Mutational analysis of a nanobody designed against SoxS

The starting design was a nanobody modelled against a largely helical surface of SoxS, a bacterial regulatory protein.

Target sequence: MSHQKIIQDLIAWIDEHIDQPLNIDVVAKKSGYSKWYLQRMFRTVTHQTLGDYIRQRRLLLAAVELRTTERPIFDIAMDLGYVSQQTFSRVFRRQFDRTPSDYRHRL

Starting nanobody: QVQLQESGGGLVQAGGSLRLSCTASGRTFLLFLMGWFRQAPGKEREFVATVIVNRDRTDYADSVKGRFTISRDNAKNTVYLQMNSLKPEDTAVYYCAAIDVSSGGSRLRFRYWGQGTQVTVSS

Folding the sequences together gives this model.
């Protein structure tokens, strides 16, 4: 209950702020726990690290944006905190086996 | 895991309205996206509408745009489909579906599905 509830509330907050800078320091400050303890709780409840969760969430959001809008791929990448479109495309391709452009056009 | 339960289906005359509900229970904090699909007899299941959990972002099939509205009550873990100006071609079993954060591979995959609720629109 307590650990699961803590992480449930944190996930809701992360999801509402997913398009903002979210690193372990920011999330730990929000939670009121040390970085180490937070990561331990998060892994126990979610079976993922916090960093992996945020990355997966962002890539899922990017996938939806690519299929449902005409927004430039550059803008999508920047809004999700990637330093460049090249970095975003590489990470996206590793997860989805398609470049963002190919994914948008259902190739 | 996550369980989805639909309600609100029924019989309605053409031009009428109906409101479907889908309530999620279980590990709902992992959900990313919820939505509705429908399947008429002898046809493939087709997309109707989606909403991203915790964001105000929706998407609709062209055939229902302007007539159907999806919304979410985050406090109740419930998604609604308001269906207006119903037509006989809207007759189908309507399914609630969801994607969680553990989605993998080269496609978005709806991992969770409800049992379906029948909507019948008579002439």
């Amino acid at each position: 209950m307590s650990h699961q509830k803590i992480i449930q509330d944190l996930i809701a907050w992360i999801d509402e702020h997913i398009d903002q800078p979210l690193n372990i320091d920011v999330v730990a400050k929000k939670s009121g726990y040390s970085k180490w303890y937070l990561q331990r709780m998060f892994r126990t409840v979610t079976h993922q690290t916090l960093g992996d969760y945020i990355r997966q969430r962002r890539l899922l959001l990017a996938a939806v944006e690519l299929r449902t809008t005409e927004r430039p791929i550059f803008d999508i990448a920047m809004d999700l905190g990637y330093v460049s479109q090249q970095t975003f495309s590489r990470v996206f391709r590793r997860q989805f086996d398609r470049t963002p452009s190919d994914y948008r056009h259902r190739l | 895991q996550v369980q989805l339960q639909e309600s609100g289906g029924g019989l309605v005359q053409a031009g009428g309205s109906l409101r479907l509900s889908c309530t999620a229970s279980g590990r709902t904090f992992l959900l990313f996206l919820m939505g509705w699909f429908r399947q008429a007899p002898g046809k493939e299941r087709e997309f109707v509408a989606t909403v991203i959990v915790n964001r105000d972002r929706t998407d609709y099939a062209d055939s229902v745009k302007g007539r159907f509205t999806i919304s979410r009550d985050n406090a109740k873990n419930t998604v609604y489909l308001q269906m207006n100006s119903l037509k006989p071609e809207d007759t189908a079993v309507y399914y609630c579906a969801a994607i969680d954060v553990s989605s993998g591979g080269s496609r978005l995959r709806f991992r969770y599905w409800g049992q379906g609720t029948q909507v019948t629109v008579s002439s």

Residues are numbered sequentially along each chain, without an antibody numbering scheme. All structures and binding outcomes described here were computed, and none was measured experimentally.

All three binding loops met SoxS. In CDR1, Phe29 lay against target Gln4, Gln8, Ile11 and Val45, and Phe32 against target Arg57, Leu60, Leu61 and Val64. CDR2 reached target Asp15 and the helix from Leu61 to Thr68. In CDR3, Val101 rested on target Tyr53 and Arg57, and Leu108 on target Leu60 and Ala63. Each variant was built from the running best, initially this design, and compared with it.

(1) L30F and L33F enlarged two CDR1 leucines that grazed target Arg57 and Val64, respectively. The modelled interface deteriorated, and no reliable pose emerged. The rings may have crowded the loop, although neither mutation was tested alone.

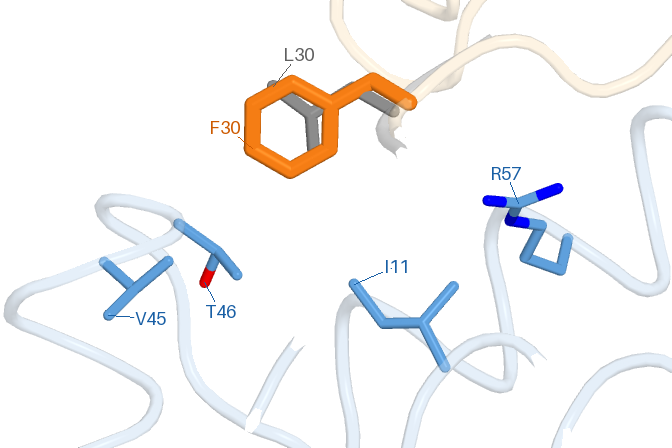
L30F is shown with target Ile11, Val45, Thr46 and Arg57, with the old side chain gray, the new one orange and target residues blue. Each close-up shows one of several predicted models, with close polar atoms joined by dashes; the description keeps to bonds found in a majority of the models.

(2) L31Q placed an amide at a CDR1 position whose backbone hydrogen-bonded to target Arg57. The mutation was predicted to be harmful, leaving the nanobody's placement uncertain. Glutamine offers the same backbone atoms, so the leucine side chain may have helped indirectly by shaping the loop.

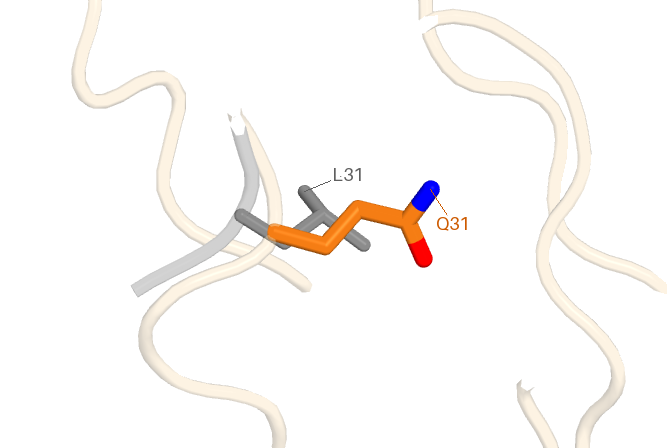
L31Q is overlaid on the earlier pose, with no target residue near enough to draw.

(3) R27T shortened a CDR1 arginine that hydrogen-bonded to the backbone of target Val45, while G104A added a methyl group where CDR3 brushed target Gln95. Together they made the modelled interface deteriorate. No dependable contacts could be assigned, and either threonine's shorter reach or the loss of glycine's flexibility could have been responsible.

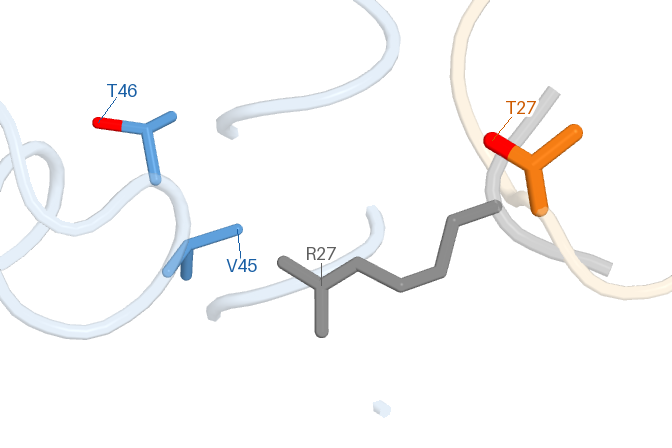
R27T is overlaid on the earlier pose beside target Val45 and Thr46.

(4) D59E lengthened the CDR2 aspartate resting on target Thr68. Although it preserved the charge, the mutation was predicted to be harmful and gave no trustworthy pose. The extra methylene may have misplaced the carboxylate.

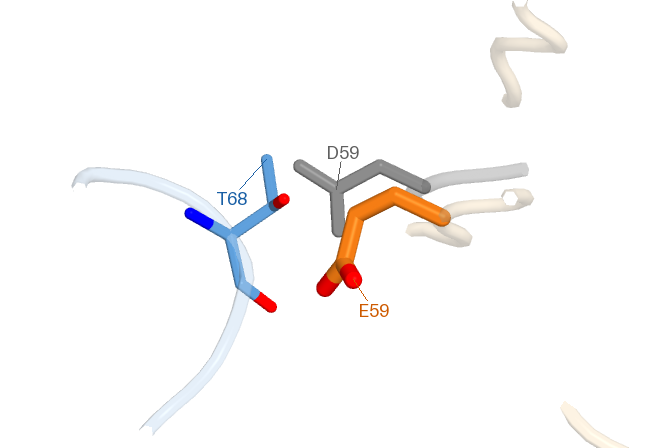
D59E is shown beside target Thr68.

(5) D59T replaced the same aspartate, next to target Thr68, with a neutral, branched residue. Again the modelled interface deteriorated, with the pose unresolved. Taken with D59E, this suggested that both length and charge mattered here.

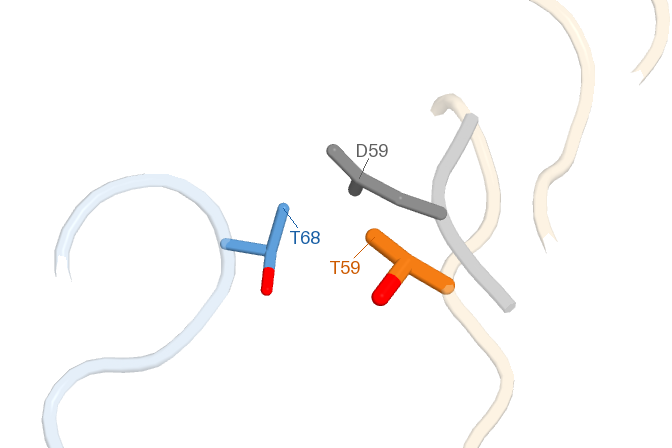
D59T is shown with target Thr68.

(6) L31D introduced a negative charge where the nanobody backbone bonded to target Arg57. This was predicted to be harmful, and no reliable pose supported a salt bridge. With both polar replacements faring poorly, a hydrophobic side chain seemed preferable despite the nearby positive charge.

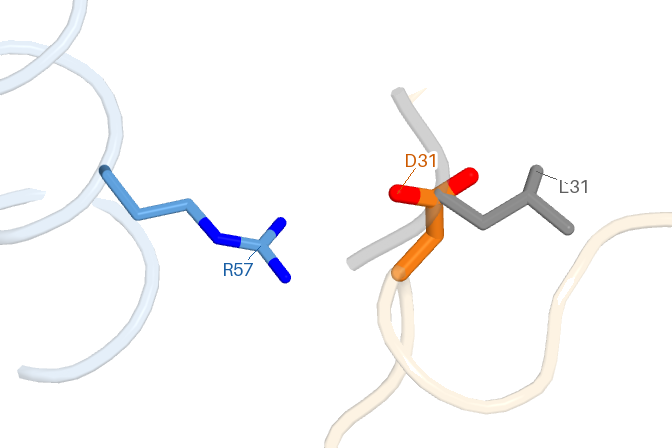
L31D is shown near target Arg57.

(7) R57T removed the CDR2 arginine that formed a salt bridge with target Glu65 and a hydrogen bond with target Thr68, while V101F enlarged the CDR3 valine on target Tyr53 and Arg57. The modelled interface deteriorated, and the complex could not be placed with confidence. Lost polar contacts and crowding by the ring were both plausible causes.

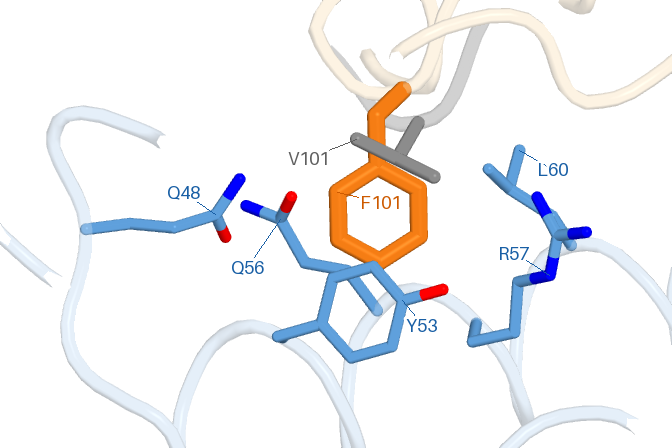
V101F is shown among target Gln48, Tyr53, Gln56, Arg57 and Leu60.

(8) L31G removed the side chain of the residue whose backbone bonded to target Arg57, and F32Y added a hydroxyl to the ring contacting target Arg57, Leu60, Leu61 and Val64. The pair was predicted to be harmful and yielded no clear pose. Glycine may have loosened CDR1, or the hydroxyl may have suited the largely nonpolar patch poorly.

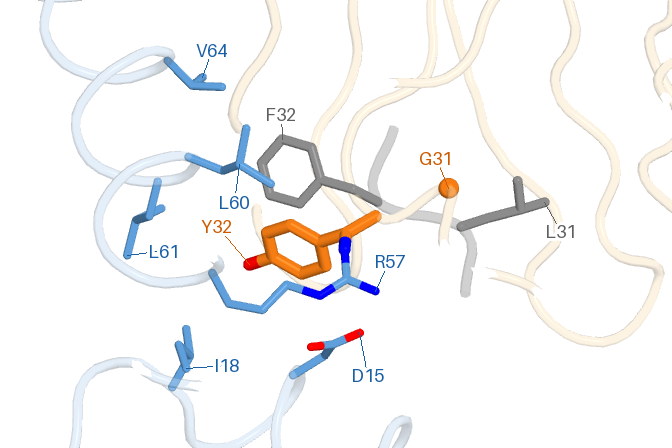
F32Y and L31G are shown with target Asp15, Ile18, Arg57, Leu60, Leu61 and Val64.

(9) I52V trimmed the CDR2 residue on target Val64, and R57I replaced the arginine bonded to target Glu65 and Thr68. The modelled interface improved greatly, and this variant became the running best. Both new side chains lay against target Val64, and the pose shifted. Nanobody Leu30 gained contact with target Tyr53, while target Arg106 met framework Phe47 and formed a salt bridge with nanobody Asp59. The nanobody lost its Leu31 backbone bond, along with the packing of Asn54 and Arg55 against target Asp15 and Leu61, respectively. Compact hydrophobic cover for target Val64 was probably worth more than the original salt bridge, but neither mutation could be credited alone.

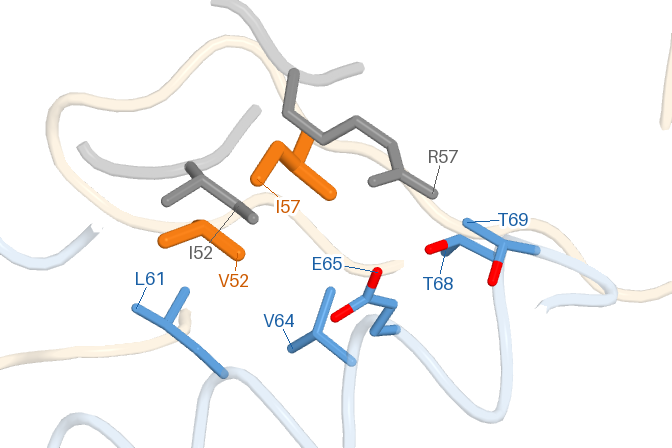
R57I and I52V are shown with target Leu61, Val64, Glu65, Thr68 and Thr69.

(10) D59S removed the carboxylate of the aspartate that touched target Thr68 and now paired with target Arg106, while S106N enlarged a CDR3 serine skirting target Arg94 and Gln95. The combination was predicted to be very harmful, with no credible pose. Loss of the salt bridge was a plausible cause, though the asparagine may have contributed.

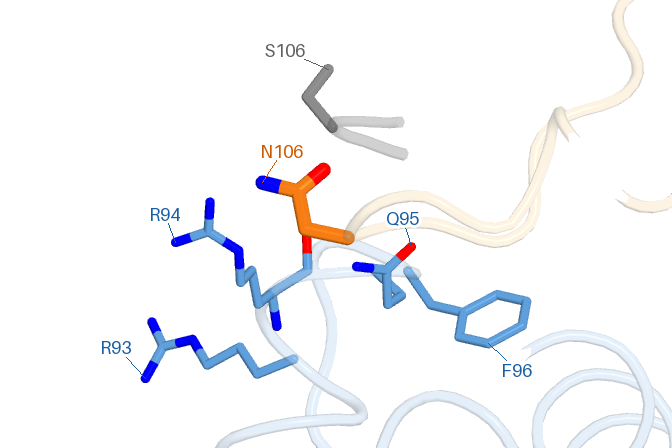
S106N is overlaid on the earlier pose near target Arg93, Arg94, Gln95 and Phe96.

(11) V52Y put an aromatic ring in place of the valine on target Val64, and G105Q altered a CDR3 glycine with no consistent target contact. The modelled interface deteriorated sharply. Tyrosine still met target Val64 and glutamine grazed target Gln56, but nanobody Leu30 left target Tyr53. Added bulk in CDR2 or reduced flexibility in CDR3 may have disturbed the fit.

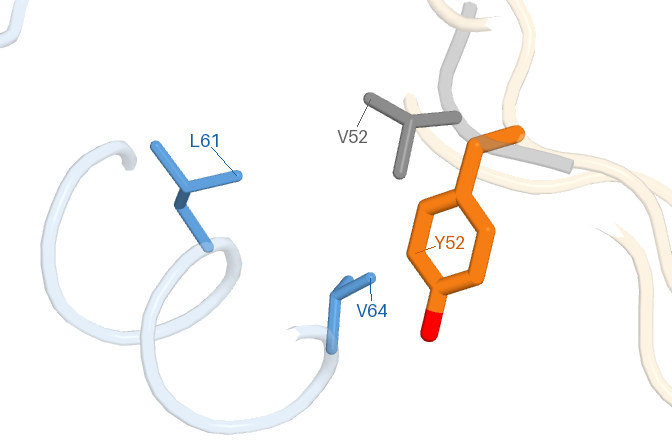
V52Y is shown beside target Leu61 and Val64.

(12) F32D exchanged the ring on target Arg57, Leu60, Leu61 and Val64 for a carboxylate, while G105M gave a side chain to the glycine lacking a steady partner. These mutations were predicted to be severely harmful, leaving the pose undefined. Burying a charge against hydrophobic residues was probably costly, although the methionine's effect was not separated.

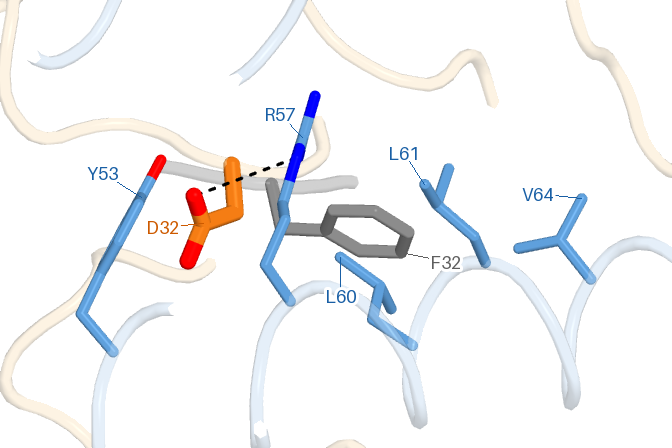
F32D is shown with target Tyr53, Arg57, Leu60, Leu61 and Val64.

(13) F32I replaced the same ring with a branched chain, and R107Y removed a CDR3 arginine salt-bridged to target Asp97. A large deterioration of the modelled interface followed. Isoleucine retained target Arg57 and Leu60 but lost Leu61 and Val64, and tyrosine only brushed target Gln95. Nanobody Ile32 and Val53 gained backbone bonds to target Arg57, whereas CDR3 lost hydrogen bonds to target His47 and Gln48. Reduced hydrophobic coverage and the missing salt bridge may both have mattered.

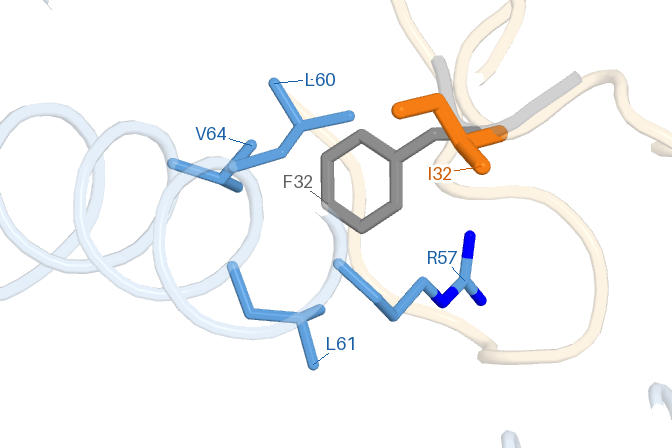
F32I is shown against target Arg57, Leu60, Leu61 and Val64.

(14) F29Y added a hydroxyl to the ring on target Gln8, Ile11 and Val45, while S103V replaced a CDR3 serine that touched target Gln48 and bonded to the backbone of target His47. The pair was predicted to be harmless but offered no clear gain and was not kept. Tyrosine lost target Ile11, valine lost the hydrogen bond, and nanobody Asp59 switched from target Arg106 to Arg67. The serine's bond therefore appeared dispensable.

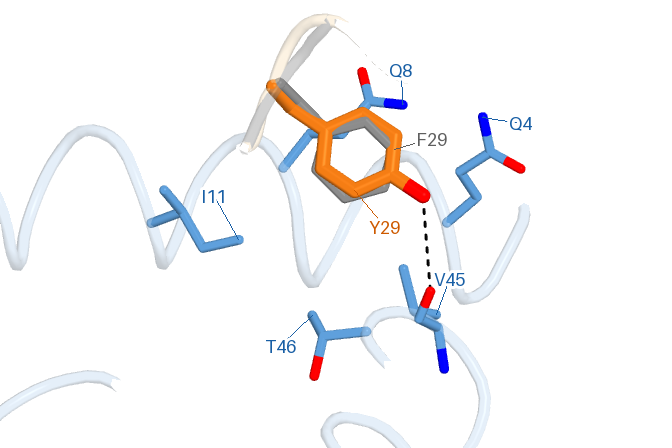
F29Y is shown with target Gln4, Gln8, Ile11, Val45 and Thr46.

(15) F29I made the residue on target Gln8, Ile11 and Val45 aliphatic. The modelled interface fared about the same, so the running best stood. Isoleucine contacted target Ile7, Gln8 and Ile11, while contacts elsewhere were both gained and lost. This patch apparently did not require an aromatic ring.

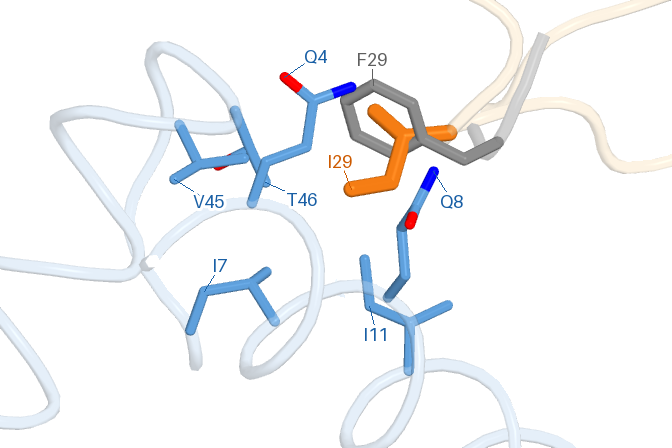
F29I is shown with target Gln4, Ile7, Gln8, Ile11, Val45 and Thr46.

(16) F32M alone substituted a flexible chain for the ring spanning target Arg57, Leu60, Leu61 and Val64. It was predicted to be highly harmful. Like isoleucine, methionine gained a backbone bond to target Arg57 but missed Leu61 and Val64. Nanobody Phe47 and Asp59 also lost target Arg106. Hydrophobicity alone thus seemed insufficient without phenylalanine's broad, flat shape.

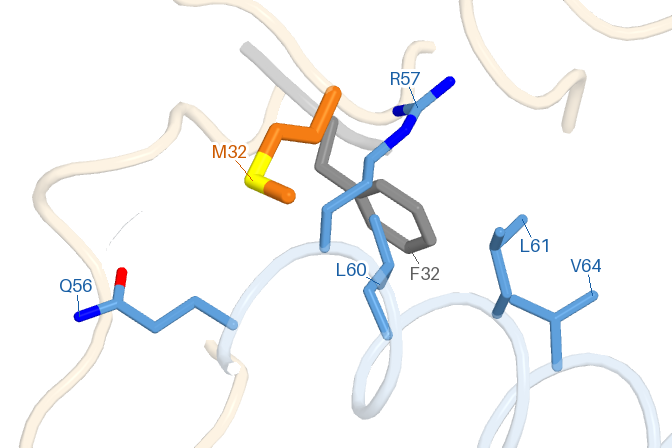
F32M is shown among target Gln56, Arg57, Leu60, Leu61 and Val64.

(17) V52I and I57P changed both CDR2 residues resting on target Val64, restoring the original isoleucine at one and placing proline at the other. The modelled interface deteriorated markedly. Nanobody Ile52 met target Leu61 instead, proline made no lasting contact, and the salt bridge to target Arg106 disappeared. Uncovering target Val64 or distorting the backbone with proline could explain the result.

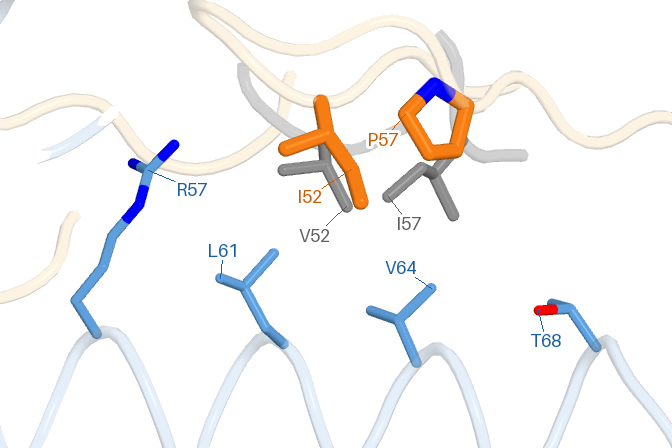
V52I and I57P are shown with target Arg57, Leu61, Val64 and Thr68.

(18) L108I moved the branch point of a CDR3 leucine that contacted target Gln56, Leu60, Gln95 and Phe96 and shared a backbone hydrogen bond with that Gln95. The mutation was predicted to be helpful and was carried forward. Isoleucine kept all these contacts except target Gln56, and the backbone of nanobody Gly104 gained a bond to target Gln95. Nanobody Ser103 released target His47 and Gln48, and nanobody Ile99 left target Leu60. Branching nearer the backbone may have settled the loop toward target Gln95.

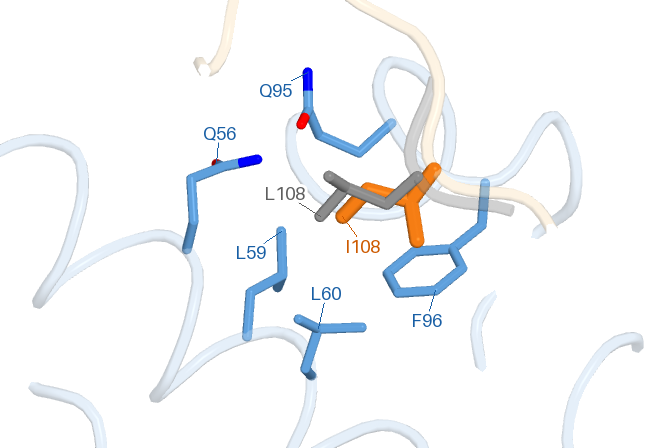
L108I is shown with target Gln56, Leu59, Leu60, Gln95 and Phe96.

The best design overall carried I52V, R57I and L108I. Its interface was modelled with confidence and was greatly improved over the start.

Final nanobody: QVQLQESGGGLVQAGGSLRLSCTASGRTFLLFLMGWFRQAPGKEREFVATVVVNRDITDYADSVKGRFTISRDNAKNTVYLQMNSLKPEDTAVYYCAAIDVSSGGSRIRFRYWGQGTQVTVSS

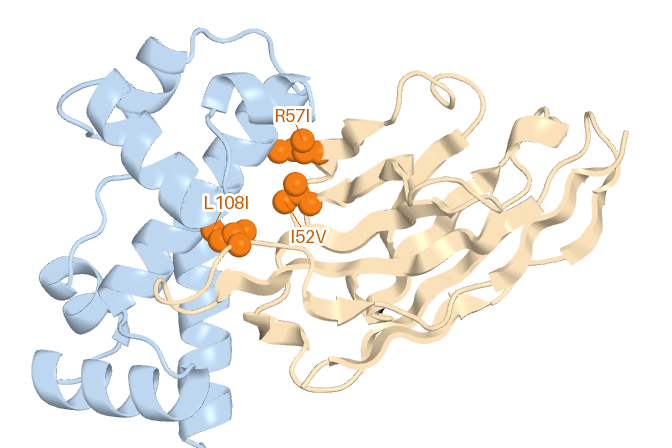
The final complex is shown with SoxS pale blue, the nanobody pale orange and the side chains changed by I52V, R57I and L108I as orange spheres.

Overall, the predictions favored closely fitted hydrophobic cover for target Leu60, Leu61 and Val64. On the nanobody, this meant phenylalanine at position 32, compact branched residues at 52 and 57, and isoleucine at 108 reaching across to target Phe96. Around this core, they favored keeping a short acidic side chain at nanobody position 59, paired with target Arg67 and Arg106, and probably nanobody Arg107 opposite target Asp97 and Val101 against target Tyr53. Nanobody positions 29 and 103 appeared more tolerant. The predictions disfavored polar replacements for nanobody Leu31, at least in the starting pose, and every tested substitute for its Phe32 or Asp59. On the weaker evidence of paired mutations, they also disfavored aromatic bulk at nanobody positions 52 and 101, proline at 57, and replacement of the CDR3 glycines.